# Substitutions in an antibody Fv against a peptidoglycan binding-like domain

The target is a peptidoglycan binding-like domain-containing protein from Campylobacterales.

Target sequence: MKQREAKVSFQALSMGESGTMVYIVQKILNTIGYELKEDGIFSFKTQKAVKEFQETKDTLLVDGIVGYKTMKAIDEMSSISQIDK

Starting Fv, numbered sequentially along each chain: VH: EVQLVESGGGLVQPGGSLRLSCAASGFTISDFYMSWVRQAPGKGLEWVSLISQKGKTYYADSVKGRFIISRDNSKNTLYLQMNSLRAEDTAVYYCARSLVWPILRVWGQGTTVTVSS VL: DIQLTQSPSFLSASVGDRVTITCRASQGEGYRPAWYQQKPGKAPKLLIYGVSYLASGVPSRFSGSGSGTEFKLTISSLQPEDFATYYCQQGDSPSNSTFGQGTRLEIK

Here is the predicted structure of the unmutated complex.
């Protein structure tokens, strides 16, 4: 029996996109403290916050795009930020 | 418990040097922006310096070229090397922690630096 | 460079009063405005961040508002423990931060 590797599919989010996943990213970034409008629209303010977050991590490209690595790092920092409250 | 404790303040003559330390406990300093903020006697708050999670450093114009911010992650300690001190550097020096810059959520108690002849 | 000017610099008020302190940036728009309370001999304490969000443990009588270059801190019903100096703060990037000159709030 062949063991199937778990596959995580994540559609990258970037400027000009909208929808539920953009809303979720904005909400999690706001948990960290980025103060975005939670409107589900990936605007310049959302891109700026993503770039600022990416700048804090050695392992992330500063491209303003929420790919898998960026989303994982945001989620991880969201947990740490609960302590910062 | 999250805590910042500054030390190393004292009396120093103009032109002298002094190194401040800020010992952090309850968190890892490399996960946050770490900053120095000072307050001259009877005056307001003045941002001095910042070190990012990646170790990138930034300075207010008033101290650039004279002060060096650094950290030792193995000791979980932030430093401020102050060189060519002037009377106007006389202040209480606070270290502070920020997750999303420039919001300073955690502050130390401060250490006093007096630059006088 | 952005300068932040607080208005008023000094305020005398009675317990129970409504108090408003204004912070204005001299040029451009600052971002992530925050407010700090400082009592004599103590470190500053974060009150408000991101225009209007209360920091943990801050009483609901404190509120923040504003947009553009002007931000306000309001205390809806002043209490004895609120007599302190208040500072606004804004930043532009990871490379800088600026504080207002402070507003000293004293009992009338």
């Amino acid at each position: 029996m062949k063991q199937r590797e778990a596959k995580v599919s994540f559609q990258a989010l970037s400027m000009g996109e909208s929808g539920t996943m953009v809303y979720i990213v904005q909400k999690i970034l706001n948990t960290i403290g980025y103060e975005l409008k939670e409107d589900g629209i990936f605007s310049f303010k959302t891109q700026k916050a993503v770039k600022e977050f990416q700048e804090t991590k050695d392992t992330l490209l500063v491209d303003g795009i929420v790919g898998y690595k960026t989303m994982k790092a945001i989620d991880e920092m969201s947990s740490i930020s609960q302590i910062d409250k | 418990e999250v805590q910042l404790v500054e030390s190393g303040g004292g009396l120093v003559q103009p032109g002298g040097s002094l190194r401040l330390s800020c010992a952090a406990s309850g968190f890892t300093i490399s996960d946050f922006y770490m900053s120095w903020v000072r307050q001259a006697p009877g005056k307001g708050l003045e941002w001095v310096s910042l070190i990012s999670q990646k170790g990138k450093t930034y300075y207010a114009d008033s101290v650039k070229g004279r002060f060096i911010i650094s950290r030792d992650n193995s000791k979980n300690t932030l430093y401020l090397q102050m060189n060519s001190l002037r009377a106007e550097d006389t202040a209480v020096y606070y270290c502070a922690r920020s997750l999303v810059w420039p919001i300073l959520r955690v502050w130390g108690q401060g250490t006093t630096v007096t630059v006088s002849s | 460079d952005i300068q932040l000017t607080q208005s008023p610099s000094f305020l005398s008020a009675s317990v129970g009063d409504r108090v408003t302190i204004t912070c204005r940036a001299s040029q451009g728009e600052g971002y992530r405005p925050a407010w700090y309370q400082q009592k004599p001999g103590k470190a500053p304490k974060l009150l408000i961040y991101g225009v209007s969000y209360l920091a943990s443990g801050v009483p609901s009588r404190f509120s923040g508002s504003g947009s553009g270059t002007e931000f306000k801190l309001t205390i809806s019903s002043l209490q004895p423990e609120d007599f302190a100096t208040y500072y606004c703060q804004q930043g532009d990037s990871p490379s800088n931060s600026t504080f207002g000159q402070g507003t000293r709030l004293e009992i009338k």

All structures and binding outcomes here are computed predictions, not measurements.

## Mutant 1

Q: If we introduce VH F32→L + Q53→K + K54→E, should we expect the binder to improve?

A: No, expect a steep decline. In the starting design, VH K54 hydrogen-bonds to the target's E55 backbone and lies along E55 through D58. VH Q53 rests on target T56, and VH F32 grazes target I80 and D84. The mutant cannot be placed reliably. A glutamate beside two target acids may be repelled, but no substitution is isolated. The start remains the running best.

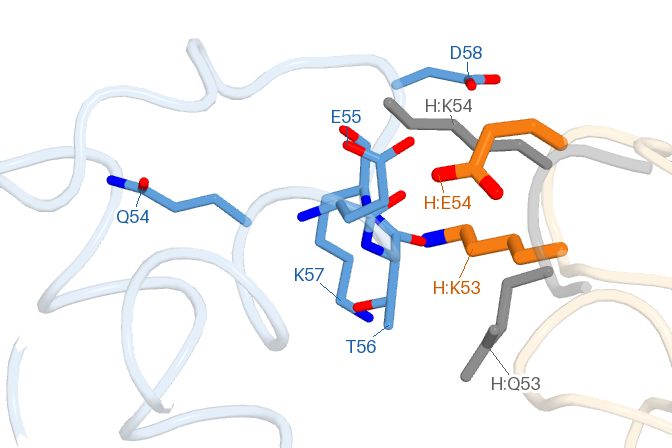
VH Q53→K + K54→E overlaid on the earlier pose near target Q54 through D58, with old side chains gray, new ones orange and target residues blue. Only one of the repeated predictions is pictured each time, with dashes for its possible hydrogen bonds; the description keeps to bonds found in a majority of the models.

## Mutant 2

Q: If VH L99→Y goes into the binder, is the complex more or less stable?

A: Less stable, by prediction. The leucine sits against target I32, M77, S81 and D84, whereas the tyrosine mutant has no dependable pose. This partly hydrophobic patch may lack room for an aromatic ring.

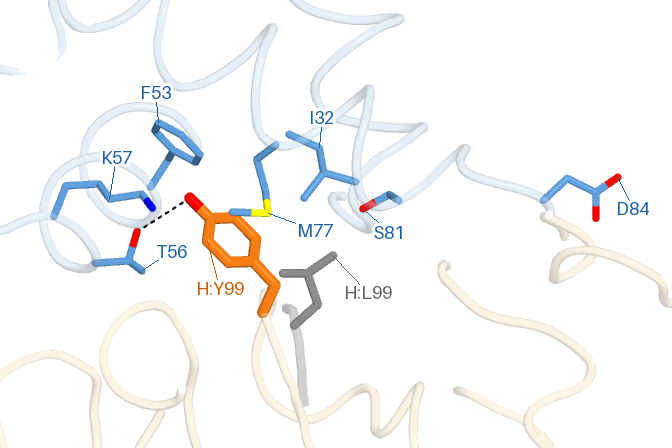
VH L99→Y near target I32, M77, S81 and D84.

## Mutant 3

Q: What's the effect of VH S52→Y + VH W101→P + VL S97→N on binding?

A: Negative, and the predicted drop is large. None of the original residues touches the target steadily, so lost contacts cannot explain why the pose becomes uncertain. Proline might distort CDR-H3.

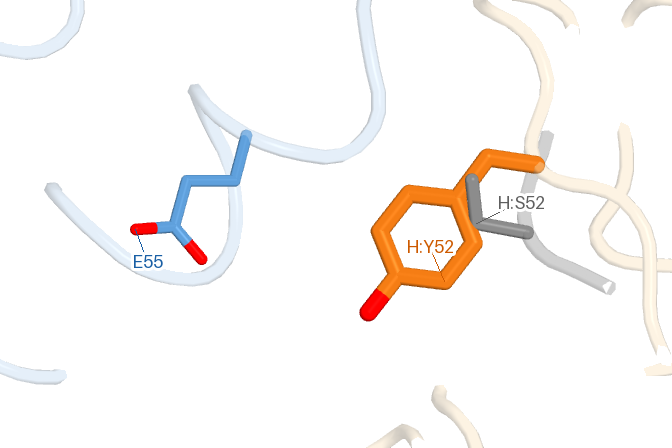
VH S52→Y near target E55.

## Mutant 4

Q: What's VH L99→M + VL G50→N + VL Y53→R likely to do to binding?

A: Likely enhance it, the prediction says, and this becomes the running best. As the pose shifts, VH M99 keeps target I32, M77 and S81 and trades D84 for I80. VL N50 hydrogen-bonds to the target's G33 backbone, replacing glycine's backbone bond to target E35. VL R53 gives up tyrosine's contact with that glutamate. We cannot credit any one substitution.

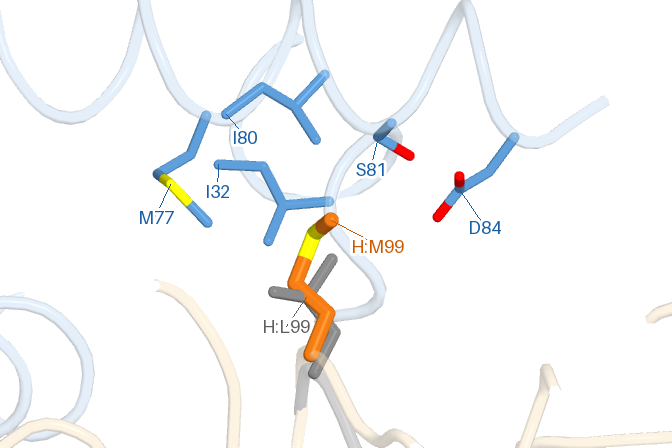
VH L99→M near target I32, M77, I80 and S81.

## Mutant 5

Q: Does the VH K54→Y mutant gain or lose affinity for the target?

A: It loses a great deal of predicted affinity. The lysine bonds to the target's E55 backbone and reaches D58; with tyrosine, no convincing arrangement emerges. A flexible, positive side chain probably suits this acidic stretch better than a neutral ring.

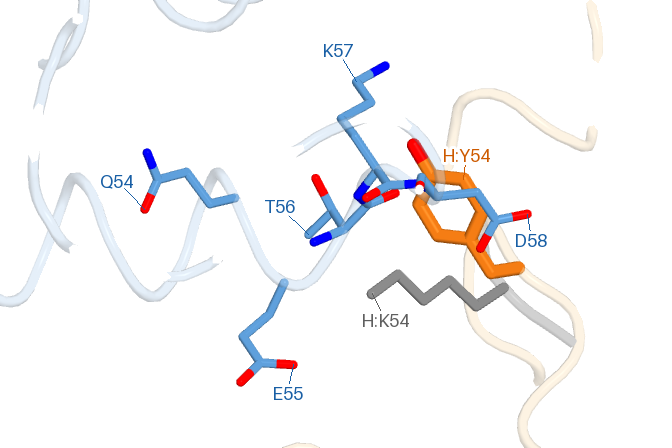
VH K54→Y overlaid on the earlier pose near target Q54 through D58.

## Mutant 6

Q: If we introduce VH M99→I, should we expect an improvement?

A: Yes, a large one is expected, and isoleucine joins the running best. It touches fewer target residues than methionine, keeping just M77 and S81. Elsewhere, however, VH I103 meets target G33, and VH R105 gains hydrogen bonds to the target's T31 and I32 backbone, while VH K54 loses some packing. The shorter, branched side chain may let CDR-H3 seat more favorably.

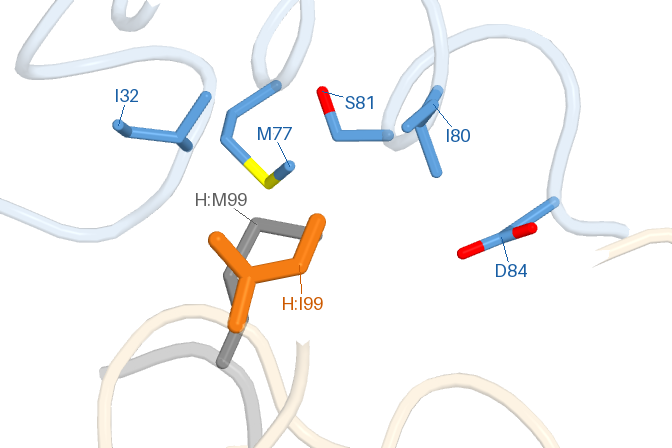
VH M99→I near target I32, M77, I80 and S81.

## Mutant 7

Q: With VL S56→T, would the complex be more or less stable?

A: About equally stable, as modelled, so serine stays. Both residues lie against target Q82 and hydrogen-bond to its backbone. Threonine's extra methyl apparently adds nothing.

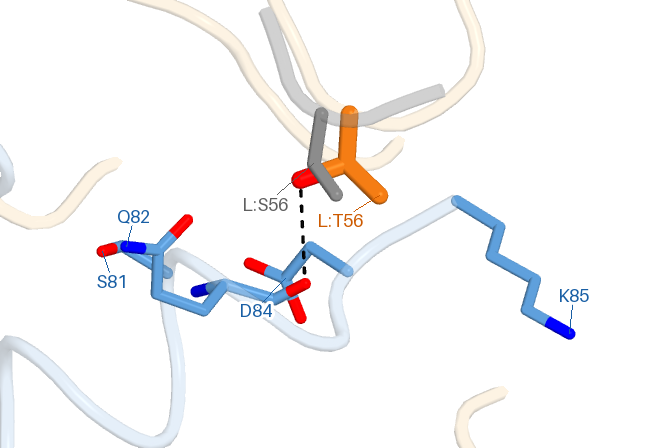
VL S56→T near target S81, Q82 and K85.

## Mutant 8

Q: How does VL Y49→R affect binding?

A: Negatively, by a wide predicted margin. This framework tyrosine covers target T31 and G33 and hydrogen-bonds to the T31 backbone. With arginine, the binding geometry is unresolved, suggesting that a flexible charge cannot replace the ring's fit.

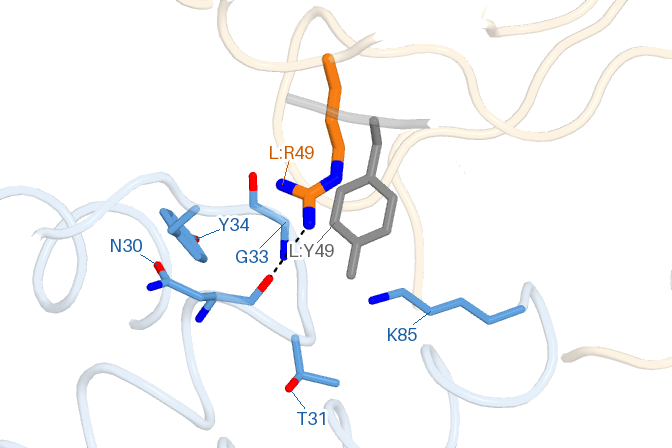
VL Y49→R near target N30, T31 and G33.

## Mutant 9

Q: What's VH I99→L + VH I103→T + VL N50→G likely to do to binding?

A: Likely diminish it sharply, by prediction. VH L99 adds target I32, but VH T103 lets go of target G33. VL G50 exchanges asparagine's bonds to the target's G33 and Y34 backbone for one to E35. The pose shifts: VH K54 regains packing, VH F32 leaves target M77, and VH R105 loses both bonds to the target backbone. Any of the three could be responsible.

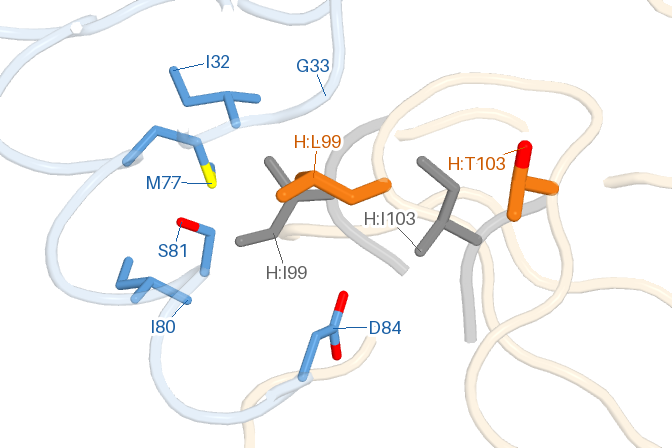
VH I99→L + I103→T near target I32, G33, M77 and S81.

## Mutant 10

Q: Does VL N50→G alone gain or lose affinity?

A: It gains predicted affinity and becomes the running best. Asparagine's bonds to the target's G33 and Y34 backbone disappear, and glycine only brushes target E35, so these contacts do not explain the gain. The result does suggest that mutant 9 suffers from one or both VH substitutions.

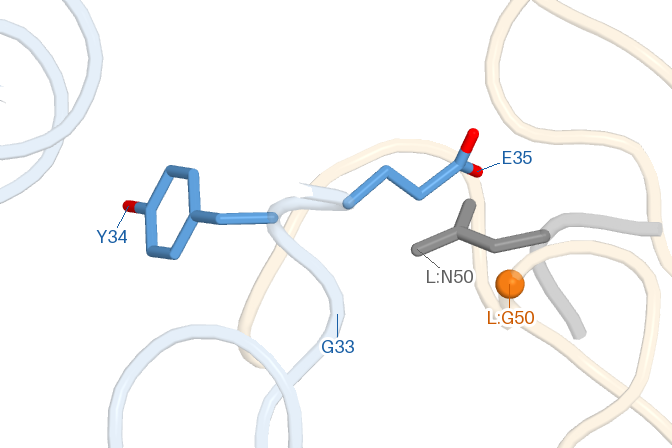
VL N50→G near target G33, Y34 and E35.

## Mutant 11

Q: Should we expect VH V100→Q + VL Y49→M + VL R53→H to improve the binder?

A: No, expect a severe decline. In the running best, VH V100 nestles against target I32, G33 and Y34, and VL Y49 bonds to target T31. VL R53 by now touches target N30 and forms a salt bridge with E38. Replacing all three leaves no trustworthy pose, and their effects cannot be separated.

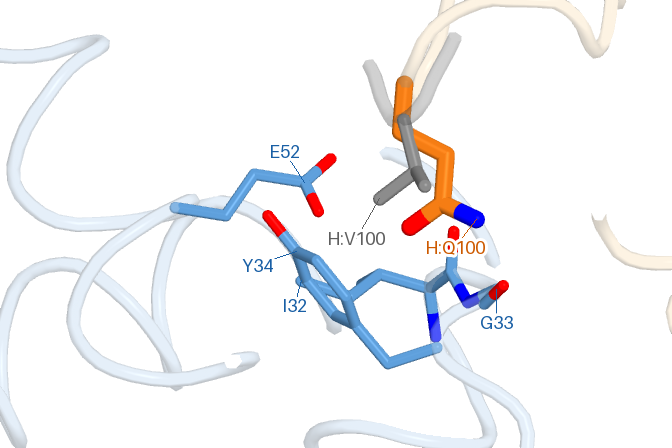
VH V100→Q overlaid on the earlier pose near target I32, G33 and Y34.

## Mutant 12

Q: If VH I103→N goes in, is the complex more or less stable?

A: Far less stable, as computed. Isoleucine presses against target G33, which asparagine hardly reaches. VH I99 also loses target I32, and VH R105 loses target S81. Glycine leaves its backbone exposed, and a hydrophobic cover there seems to support the neighboring contacts.

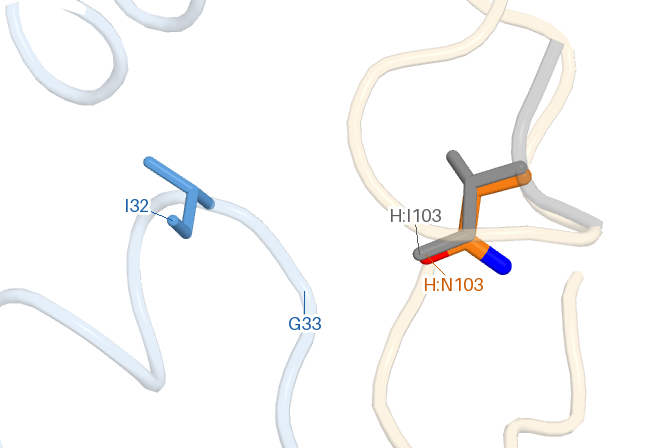
VH I103→N near target I32 and G33.

## Mutant 13

Q: What's the effect of VH R105→Q + VL R32→Y + VL P33→R on binding?

A: Negative, with a large predicted loss. VH R105 bonds to the target's T31 and I32 backbone, VL R32 forms a salt bridge with target E52, and VL P33 skims target E35. The mutant's placement is uncertain. Losing both interacting arginines is a plausible cause, though neither is isolated here.

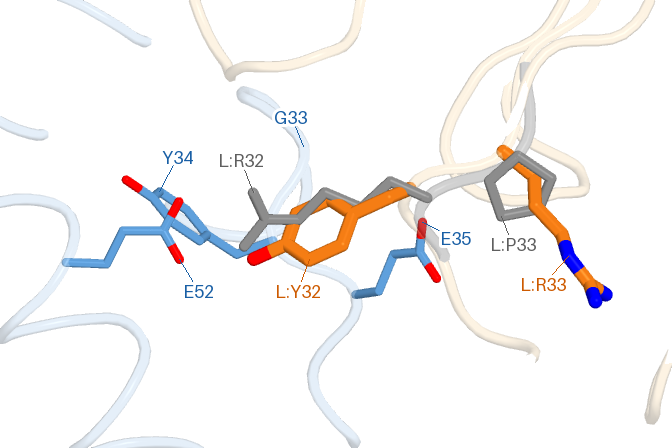
VL R32→Y + P33→R overlaid on the earlier pose near target Y34, E35 and E52.

## Mutant 14

Q: What's VH F32→L + VL R32→H + VL S93→L likely to do to binding?

A: Likely diminish it greatly, the prediction says. VH L32 loses most of phenylalanine's contact with target M77 and I80. VL H32 hydrogen-bonds to target E35 but gives up Y34 and the E52 salt bridge. VL L93 loses serine's faint touch on target E52. Both packing and charge pairing may contribute.

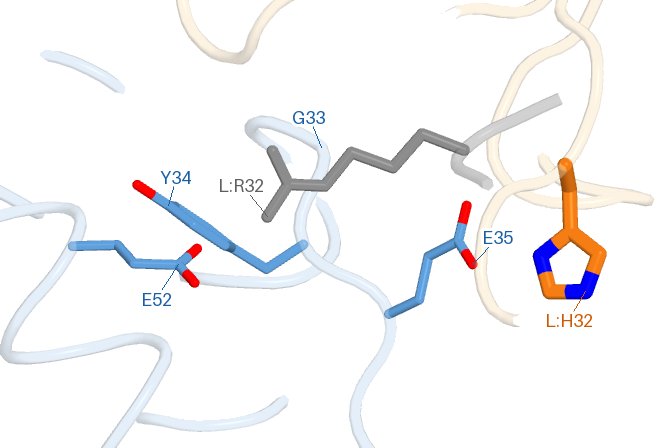
VL R32→H near target Y34, E35 and E52.

## Mutant 15

Q: Does the VH R97→M mutant gain or lose affinity?

A: Neither; predicted affinity is about unchanged, and arginine stays. Methionine drops the salt bridge to target D84 and only grazes I80, while VH V106 also loses target D84. New contacts may compensate: VH V2, D31 and R105 reach target I83, K57 and I32, respectively.

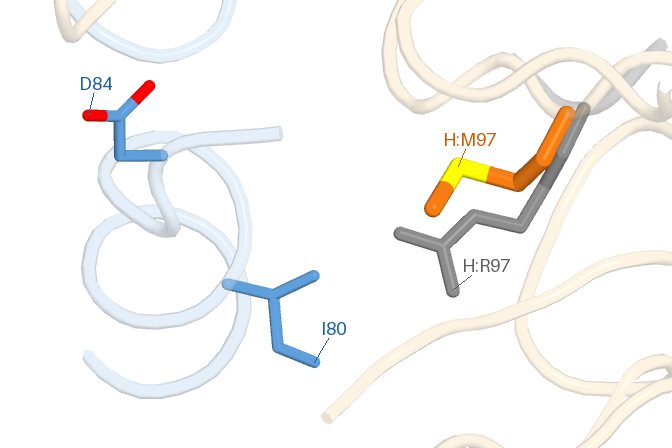
VH R97→M near target I80 and D84.

## Mutant 16

Q: If we introduce VH K54→R + VL P33→R + VL S93→K, should we expect an improvement?

A: No, expect a decline. VH R54 keeps lysine's contacts, VL R33 bonds through its backbone to target E35, and VH R105 gains a bond to the target's S81 backbone. VL K93 loses only a marginal contact with target E52. The contacts leave this decline unexplained.

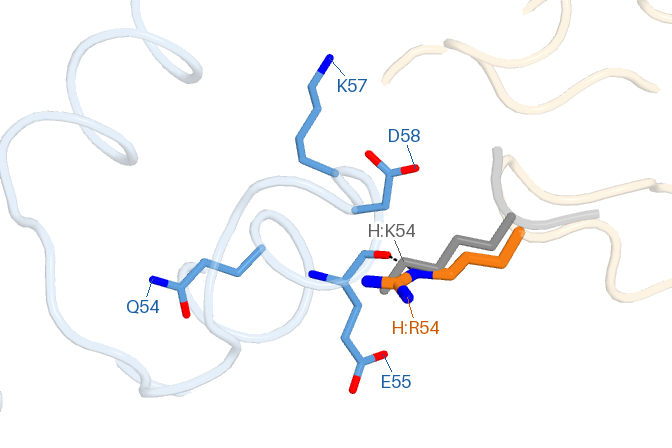
VH K54→R near target E55, K57 and D58.

## Mutant 17

Q: With VL R32→S, would the complex be more or less stable?

A: Less stable, by prediction. Serine hydrogen-bonds to target E35, and VL Y31 picks up target E35 and E52. These contacts apparently cannot replace the arginine's salt bridge to target E52 and its packing against Y34.

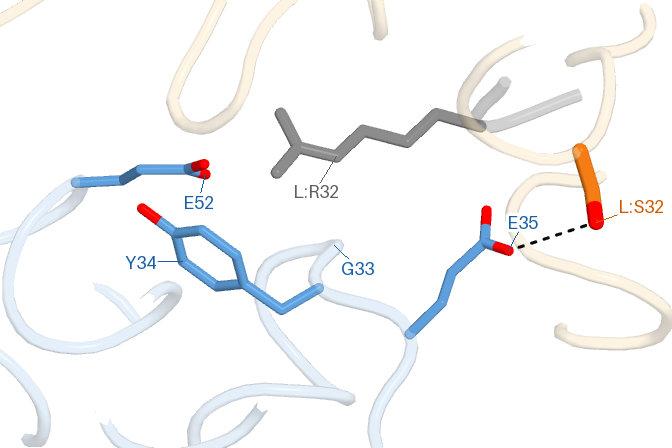
VL R32→S near target Y34, E35 and E52.

## What this target wants

Mutant 10 is the overall best, predicted to bind far better than the start and with a confidently modelled interface. It differs from the start only by VH L99→I + VL Y53→R, since VL position 50 returns to glycine.

Final design: VH: EVQLVESGGGLVQPGGSLRLSCAASGFTISDFYMSWVRQAPGKGLEWVSLISQKGKTYYADSVKGRFIISRDNSKNTLYLQMNSLRAEDTAVYYCARSIVWPILRVWGQGTTVTVSS VL: DIQLTQSPSFLSASVGDRVTITCRASQGEGYRPAWYQQKPGKAPKLLIYGVSRLASGVPSRFSGSGSGTEFKLTISSLQPEDFATYYCQQGDSPSNSTFGQGTRLEIK

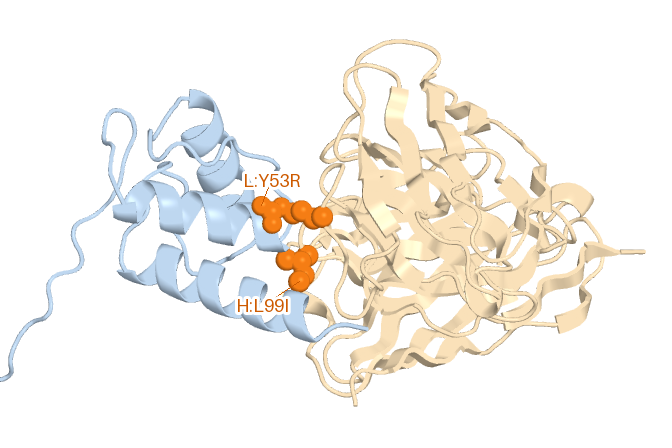
The final complex, with the target pale blue, the binder pale orange and the side chains that differ from the start as orange spheres.

The predictions favor a hydrophobic CDR-H3 center: VH I99 against target I32, M77, I80 and S81, VH V100 over target I32 through Y34, and VH I103 on target G33. Aromatic side chains flank it, with VL Y49 at target T31 and VH F32 at target M77 and I80.

Around that center, they favor long, positive side chains in particular places: VH K54 by target E55 and D58, VL R32 at target E52, VL R53 at target E38, and VH R105 on the target's T31 and I32 backbone. The cases for VH F32, VH V100, VH R105 and VL R53 rest only on contacts and combined substitutions. VL S56 tolerates threonine, and VH R97 tolerates methionine.

The predictions argue against tyrosine at VH 54 or 99, asparagine at VH 103 or VL 50, arginine at VL 49 and serine at VL 32. Extra hydrogen bonds or positive charges do not by themselves improve predicted binding.